Interviewer: What is the target here, and what kind of binder faces it?
Target sequence: MTQKIRDHKDLEVWKKGKTLVKEIYLITAQFPPTEKYNLSSQMQRAAISIPANIAEGYMRASRKEYLQFLAIASGSASELETLIIIAAELGFIKPAQTIILSKTADDLRRMLFGLRQKLAQTPKPNTQNPIAA

Designer: It is a four-helix bundle protein from Pseudomonadota, and the sequence may be only one domain of it. The binder is a nanobody, a single antibody domain that reaches its target mostly through three loops, CDR1 to CDR3.

Interviewer: Here is the nanobody it starts from, numbered straight along the chain.
Starting nanobody: QVQLVESGGGLVQAGGSLRLSCAASGSIGDVLVMGWYRQAPGKQRELVATITSEDRTYYADSVKGRFTISRDNAKNTVYLQMNSLKPEDTAVYYCRHVTLDGSRASDYWGQGTQVTVSS

Computed backbone of the complex, before any changes:
């Protein structure tokens, strides 16, 4: 009897976020084993946070809550890009891999921005301003 | 309750082979990444091999060419074929599954299986 409601899995931005998680796990697997574990762990957590927050917001139904979770996802994408830059400067990511990861992160941020703008532009129901007595 | 269960470990002579397997004991959700890690006594746990749901792989330099990671798409099971084993491969081997099902991310680890390579 109970049907699952339609969910975030049909969203292109969520699918793209999942792809980025997989790429981050592959790239961080090649990091040297020393204190770089802290960097790899942070990158992995930031990457997972993107699709997780998209899904959480989508399932809340409230536009205000959805926008809040999308903002968190966008912040996580910015954090991840910073961590990608740091890893590249430390020599842990090759230039070609950095380009690929940066494009994926950039596409995600653009998709999140567009979605947030569309949701923020939904007009309130039209009401006339009554004249105060 | 989900548990990852490793099997296939044991004692083997140098130059020998072992095949490890790791399966979930319940519903685990959508698996994105699977992997094998190992920890020798007194050492930090290190990555051995990882595989994504699209069969993209990575191997630590110390095992490249000798170990092969693979998975069974239908069963969320990951395998590690270990050939040309060396005493330096002696460790407890752990499997890991990283899942994301909607907003829920999970990081599952097995309890480990001992691999001992004698000279």
């Amino acid at each position: 009897m109970t049907q699952k409601i339609r969910d975030h899995k049909d969203l292109e931005v969520w699918k793209k976020g999942k792809t980025l998680v997989k790429e981050i796990y592959l790239i961080t697997a090649q990091f040297p084993p020393t204190e770089k574990y802290n960097l790899s762990s942070q990158m992995q957590r930031a990457a997972i946070s993107i699709p997780a927050n998209i899904a959480e917001g989508y399932m809340r139904a409230s536009r205000k809550e959805y926008l809040q979770f999308l903002a968190i996802a966008s912040g996580s994408a910015s954090e991840l890009e910073t961590l990608i830059i740091i890893a590249a400067e430390l020599g842990f990511i090759k230039p070609a891999q950095t380009i690929i990861l940066s494009k994926t992160a950039d596409d995600l941020r653009r998709m999140l921005f567009g979605l947030r703008q569309k949701l923020a532009q939904t007009p309130k129901p039209n009401t006339q301003n009554p004249i105060a007595a | 309750q989900v548990q990852l269960v490793e099997s296939g470990g044991g004692l083997v002579q140098a130059g020998g082979s072992l095949r490890l397997s790791c399966a979930a004991s319940g519903s685990i959700g959508d698996v994105l990444v699977m992997g094998w890690y190992r920890q020798a006594p007194g050492k930090q746990r290190e990555l051995v091999a990882t595989i994504t749901s699209e069969d993209r792989t990575y191997y630590a330099d110390s095992v490249k060419g000798r170990f092969t990671i693979s998975r069974d798409n239908a069963k969320n099971t990951v395998y590690l074929q270990m050939n040309s084993l060396k005493p330096e491969d002696t460790a407890v081997y752990y499997c890991r599954h990283v899942t994301l099902d909607g907003s829920r991310a999970s990081d599952y680890w097995g309890q480990g299986t001992q691999v001992t390579v004698s000279s």

Interviewer: Where on the target does it sit?

Designer: On the faces of the helices. The target offers a greasy strip there, including V21, Y25, L26, A29, P51, A52 and A55, with charged residues alongside: K9, K18, K22, E23 and E56. In the starting model, the binder's L32, V33, L47, V98 and L100 cover greasy ground. Its E54 and R56, both in CDR2, form salt bridges with the target's K22 and E23. Its S103, in CDR3, sits by A52, A55 and E56. Every structure and every binding effect discussed here is a computer prediction, not a measurement.

Interviewer: Start in CDR2, with the residue facing the target's K22. Does E54Q help or hurt?

Designer: Hurts, by the prediction, so the starting design stays the incumbent. E54 pairs its negative charge with the positive K22. Glutamine is about the same size but neutral, so the lost charge is a likely reason. The model finds no clear placement for this mutant, so its new contacts can't be read.

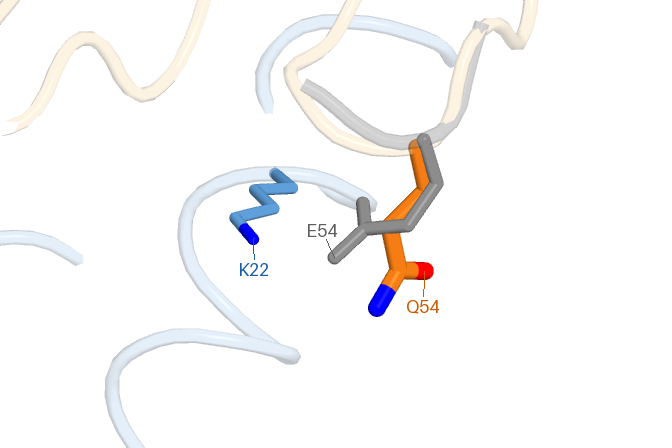
E54Q beside the target's K22, with the old side chain gray, the new one orange and the target blue, the variant laid onto the earlier design's pose. Throughout, dashed lines are the polar contacts of just the one model drawn; a bond that most other predictions lack is treated as absent in the text.

Interviewer: Over to CDR3. Can you tell me whether S103I improves or worsens binding to the target?

Designer: It worsens it, according to the model, and the incumbent is unchanged. S103 is a small residue resting against the target's A52, A55 and E56, with a hydrogen bond to E56. Isoleucine is bulkier and greasy, and its size may not suit this spot. Again the predicted complex is too uncertain to show where the new side chain goes.

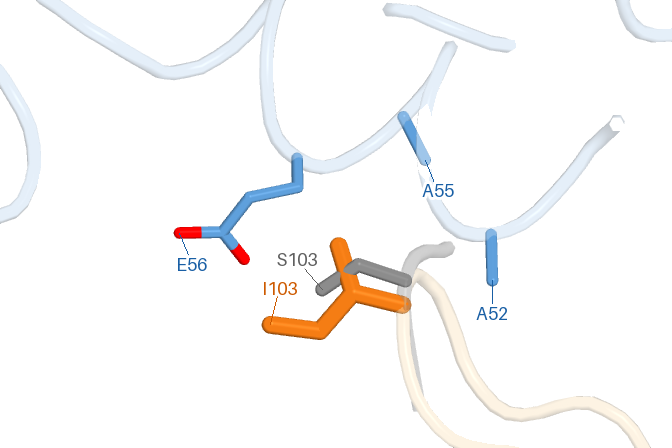
S103I near the target's A52, A55 and E56.

Interviewer: Back to CDR2, where a tyrosine lies against the target's A29 and Q30. Gain, loss or no change from Y58A?

Designer: A predicted gain, so Y58A is carried forward in the new incumbent. The large aromatic ring gives way to a single methyl group, which now touches the target's L26 instead of A29 and Q30. My inference is that a small, greasy residue fits this stretch of helix better than the ring does.

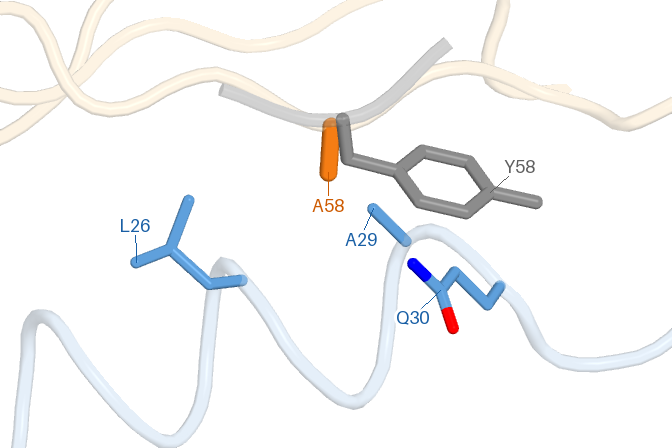
Y58A near the target's L26, A29 and Q30.

Interviewer: On that new incumbent, next to S103, there is a glycine. Would the G102T variant hurt the binder's grip on the target?

Designer: Yes, the prediction is weaker binding, and the incumbent keeps its glycine. G102 has only marginal contact with the target's H8, W14 and A55. Threonine has marginal contact too, now with A55 and M59. Around it, the binder's L100 gains packing against K18, while S103 loses its touch on A55. The added bulk may be disturbing the neighboring serine.

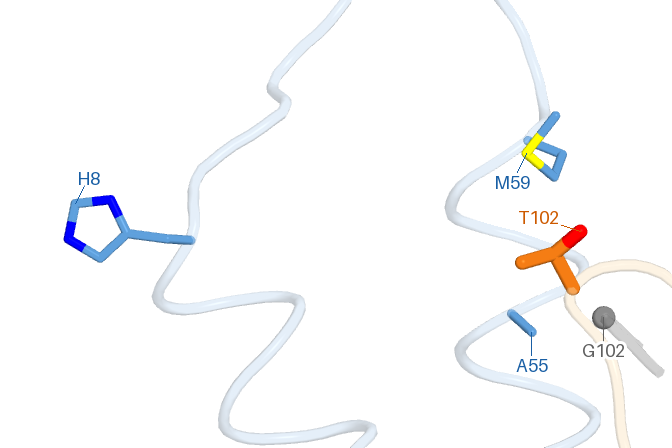
G102T near the target's H8, A55 and M59.

Interviewer: Now the arginine that pairs with the target's E23. Does R56K help or hurt?

Designer: Neither: the predicted effect is about nil, and R56 stays. The lysine keeps both the salt bridge with E23 and the packing on L26. Nearby, the binder's E54 loses its packing on K22. Since both side chains are long and positively charged, it is plausible that either can do this job.

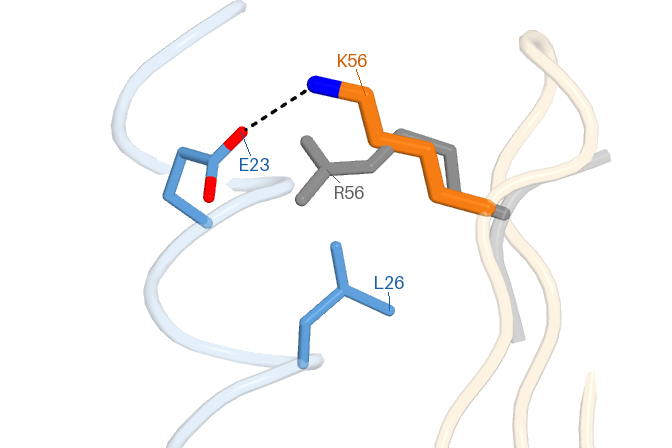
R56K near the target's E23 and L26.

Interviewer: Position 103 again, with a different greasy residue. Can you tell me whether S103L improves or worsens binding to the target?

Designer: It worsens it, and by a large margin in the prediction. The incumbent keeps S103, which packs on the target's A55 and E56 and hydrogen-bonds to E56. No clear arrangement emerges for the leucine mutant, so its contacts stay unknown. As with isoleucine, a side chain too big for the space is a reasonable guess.

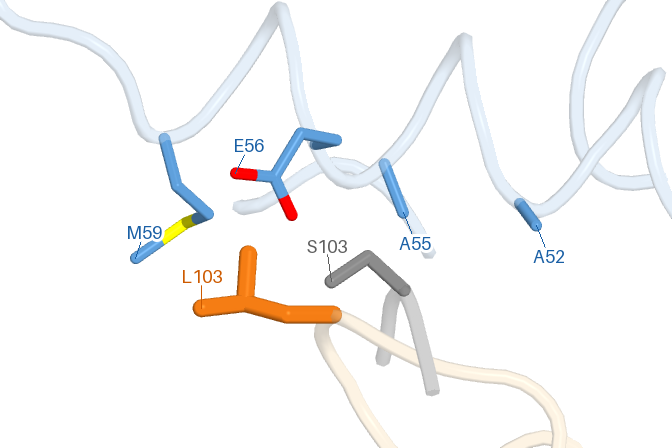
S103L near the target's A52, A55, E56 and M59.

Interviewer: And a polar residue in the same place? Gain, loss or no change from S103N?

Designer: A loss, as computed, so S103 remains. Yet the listed contacts don't change: asparagine still packs on A55 and E56 and still hydrogen-bonds to E56. The contacts therefore don't explain the result. Asparagine is larger than serine, so size may again be the trouble, but that is only an inference.

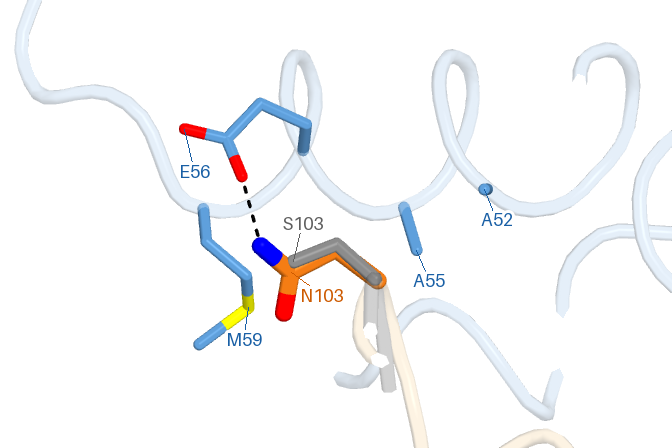
S103N near the target's A52, A55, E56 and M59.

Interviewer: The incumbent has alanine at 58. Would the A58G variant hurt the binder's grip on the target?

Designer: Yes, the model expects weaker binding, and A58 stays. The alanine packs on the target's L26, whereas glycine, with no side chain, is left with only faint contact with L26 and A29. Elsewhere, the binder's R96 picks up a hydrogen bond to the target's Q44, but the mutant still ranks lower. Losing the methyl group's greasy contact probably matters.

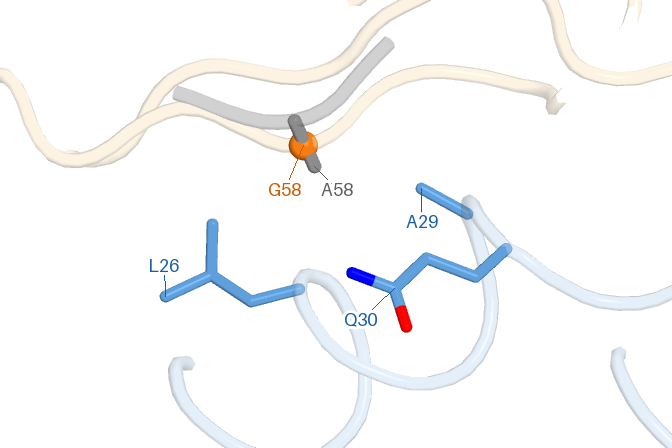
A58G near the target's L26, A29 and Q30.

Interviewer: That arginine, R96, sits at the start of CDR3, near the target's Y25 and Q44. Does R96F help or hurt?

Designer: Hurts, and badly, in the prediction, so R96 is kept. On paper the mutant gains contacts. F96 packs on the target's Y25, the binder's own Y37 hydrogen-bonds to the target's Q44, its E46 packs on P33, and its A60 forms a backbone-to-backbone hydrogen bond with A29. None of that explains the drop, and I would leave the cause open.

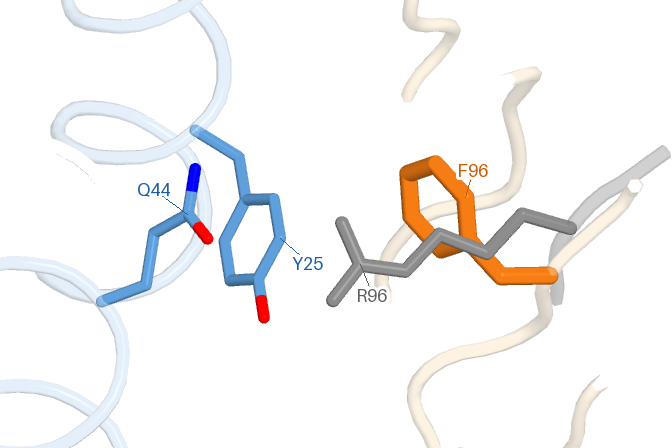
R96F near the target's Y25 and Q44.

Interviewer: In CDR2, a serine hydrogen-bonds to the target's K22. Can you tell me whether S53T improves or worsens binding to the target?

Designer: Neither; it looks neutral in the model, and the incumbent keeps S53. Threonine holds the same hydrogen bond to K22. Both residues carry a hydroxyl group, and the extra methyl seems to bring neither benefit nor harm.

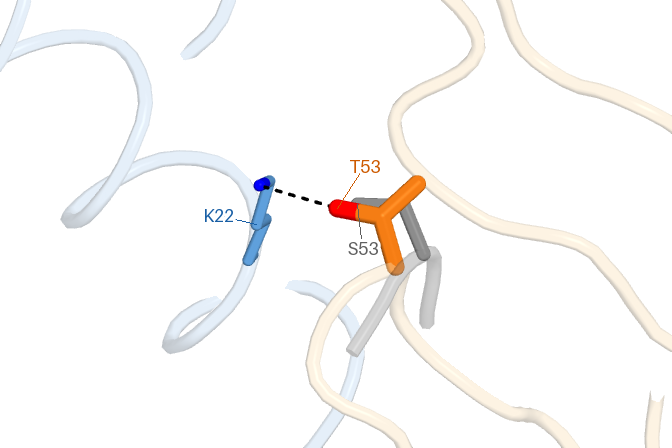
S53T beside the target's K22.

Interviewer: Right beside it is E54, still glutamate in the incumbent. Gain, loss or no change from E54D?

Designer: A predicted gain, and the swap is carried forward, joining Y58A in the new incumbent. Glutamate both packs on the target's K22 and forms a salt bridge with it. Aspartate, one carbon shorter, keeps the salt bridge but not the packing. So the negative charge is preserved, and the shorter side chain may simply fit better here.

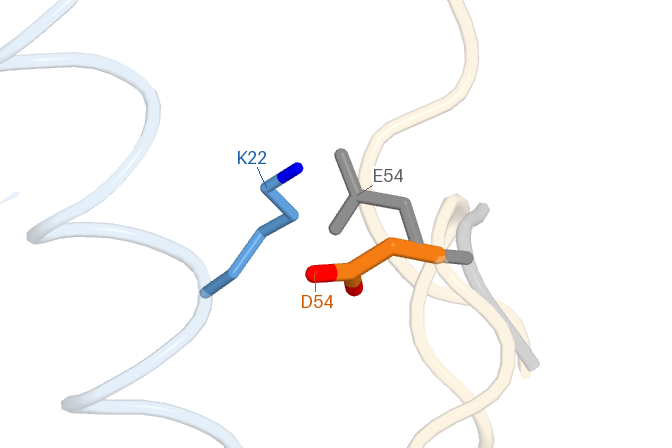
E54D beside the target's K22.

Interviewer: With D54 in place, back to the arginine opposite E23. Would the R56Y variant hurt the binder's grip on the target?

Designer: Yes, binding is predicted to be much weaker, and R56 stays. Tyrosine still packs on the target's L26, but the salt bridge with E23 is gone. An aromatic ring can cover the greasy part of this spot, yet it has no positive charge to offer E23, which is the likely problem.

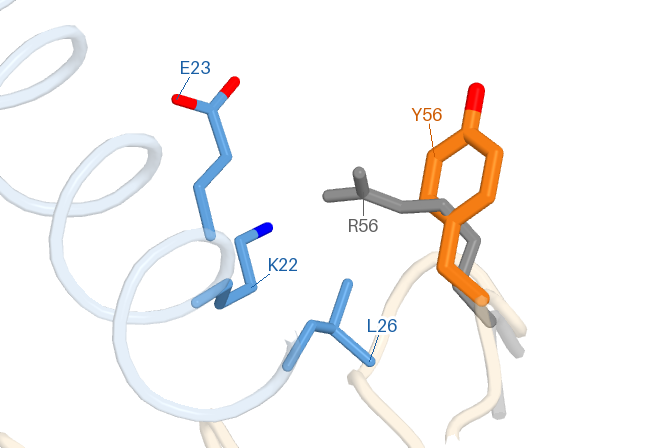
R56Y near the target's K22, E23 and L26.

Interviewer: And a small polar residue there? Does R56T help or hurt?

Designer: Hurts, again by a large predicted margin, and the incumbent is unchanged. Threonine also keeps some packing on L26 and also loses the salt bridge with E23. It shares with tyrosine the lack of a positive charge, so the same inference covers both.

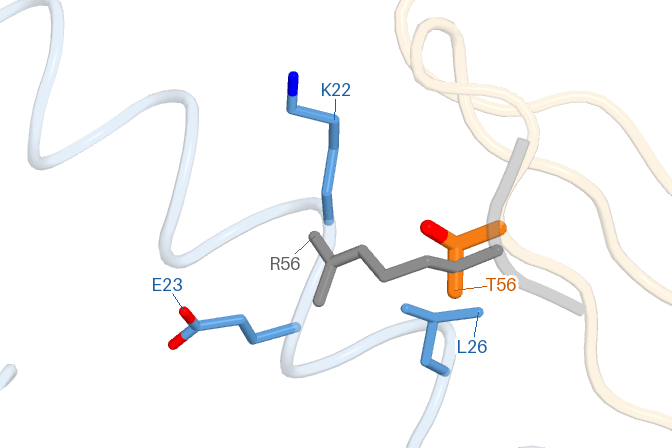
R56T near the target's K22, E23 and L26.

Interviewer: At the start of CDR2, a threonine lies close to the target's Y25, L26 and A29. Can you tell me whether T50L improves or worsens binding to the target?

Designer: It improves it, in the prediction, so T50L joins Y58A and E54D in the new incumbent. The threonine has only slight contact with those three residues, while the leucine packs firmly on A29. A larger, greasier side chain plausibly makes better use of this greasy surface.

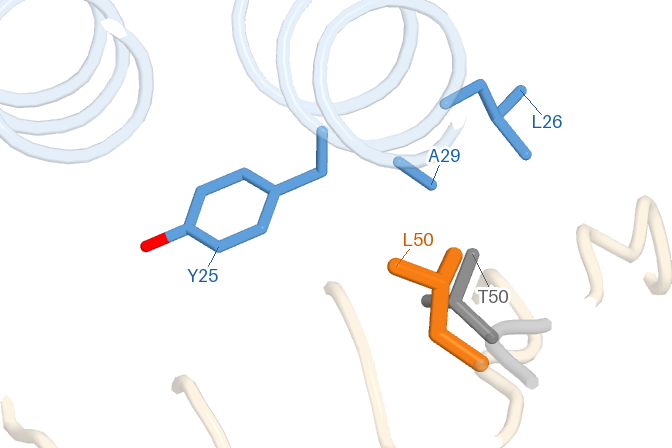
T50L near the target's Y25, L26 and A29.

Interviewer: On that incumbent, return to S103 and take its hydroxyl away. Gain, loss or no change from S103A?

Designer: No change to speak of, as predicted, and S103 is retained. Alanine keeps the packing on the target's A55 and E56 but loses the hydrogen bond to E56. That suggests the hydrogen bond adds little here, and that staying small counts for more.

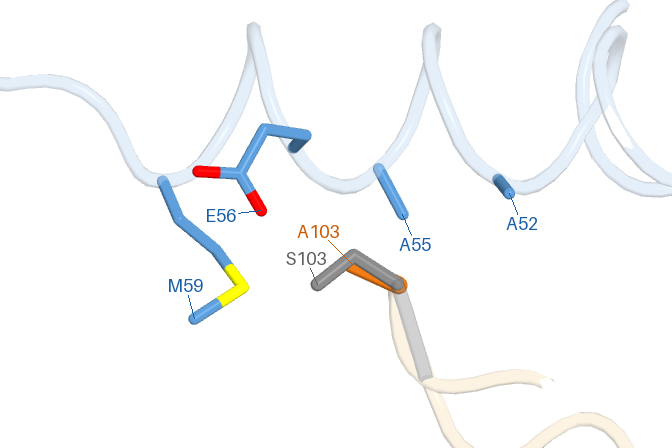
S103A near the target's A52, A55, E56 and M59.

Interviewer: And lysine at 56 once more, now with D54 and L50 present. Would the R56K variant hurt the binder's grip on the target?

Designer: No, binding should hold roughly steady by the prediction, and R56 stays. This time the model shows K56 packing on L26 without a salt bridge to E23. Lysine is still positively charged, and having that charge near E23 may be enough even when no direct pairing is drawn.

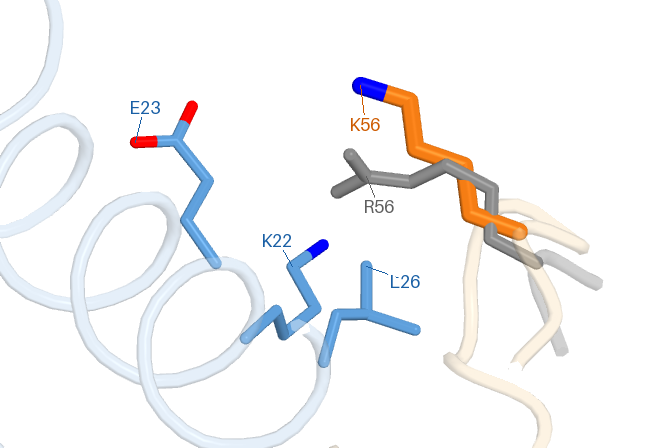
R56K near the target's K22, E23 and L26.

Interviewer: So which design stands as the overall best?

Designer: The incumbent with Y58A+E54D+T50L, predicted to be far better than the start.
Final nanobody: QVQLVESGGGLVQAGGSLRLSCAASGSIGDVLVMGWYRQAPGKQRELVALITSDDRTAYADSVKGRFTISRDNAKNTVYLQMNSLKPEDTAVYYCRHVTLDGSRASDYWGQGTQVTVSS

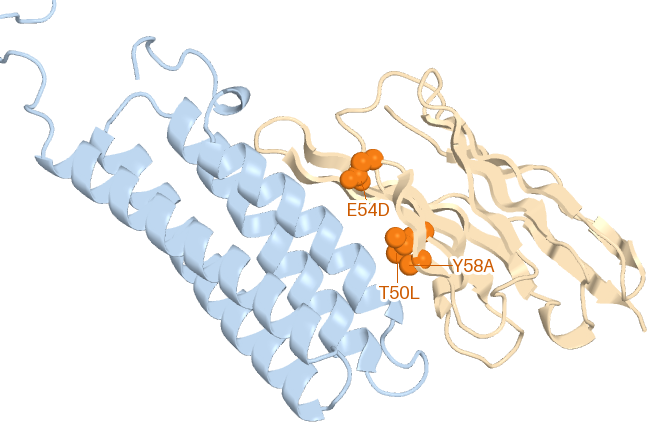
The whole final complex, with the target pale blue, the binder pale orange and the side chains that differ from the start shown as orange spheres.

Interviewer: What does this target want from a binder?

Designer: The predictions favor a greasy core with matched charges around it. In the final model, the binder's L32, V33, L47, L50, V98 and L100 cover the target's greasy strip and its edges. Of these, only position 50 is tested, and there leucine is favored over threonine.

Around that core, position 56 wants a positive charge near E23: arginine and lysine rank alike, while tyrosine and threonine fall far behind. Position 54 favors a negative charge near K22, with aspartate ahead of glutamate and neutral glutamine behind it. One doubt remains, because the final model lists no contact for D54. It does show the binder's D30 in a salt bridge with K9, which the starting model lacks. Position 53 accepts serine or threonine, both able to hydrogen-bond to K22.

Elsewhere, size seems to decide. Position 58 favors alanine over both tyrosine and glycine. Position 103 favors serine or alanine, so avoid isoleucine, leucine and asparagine. Keep G102 rather than threonine, and avoid phenylalanine at 96, though the contacts don't say why. Whether any of these designs really binds is still unknown.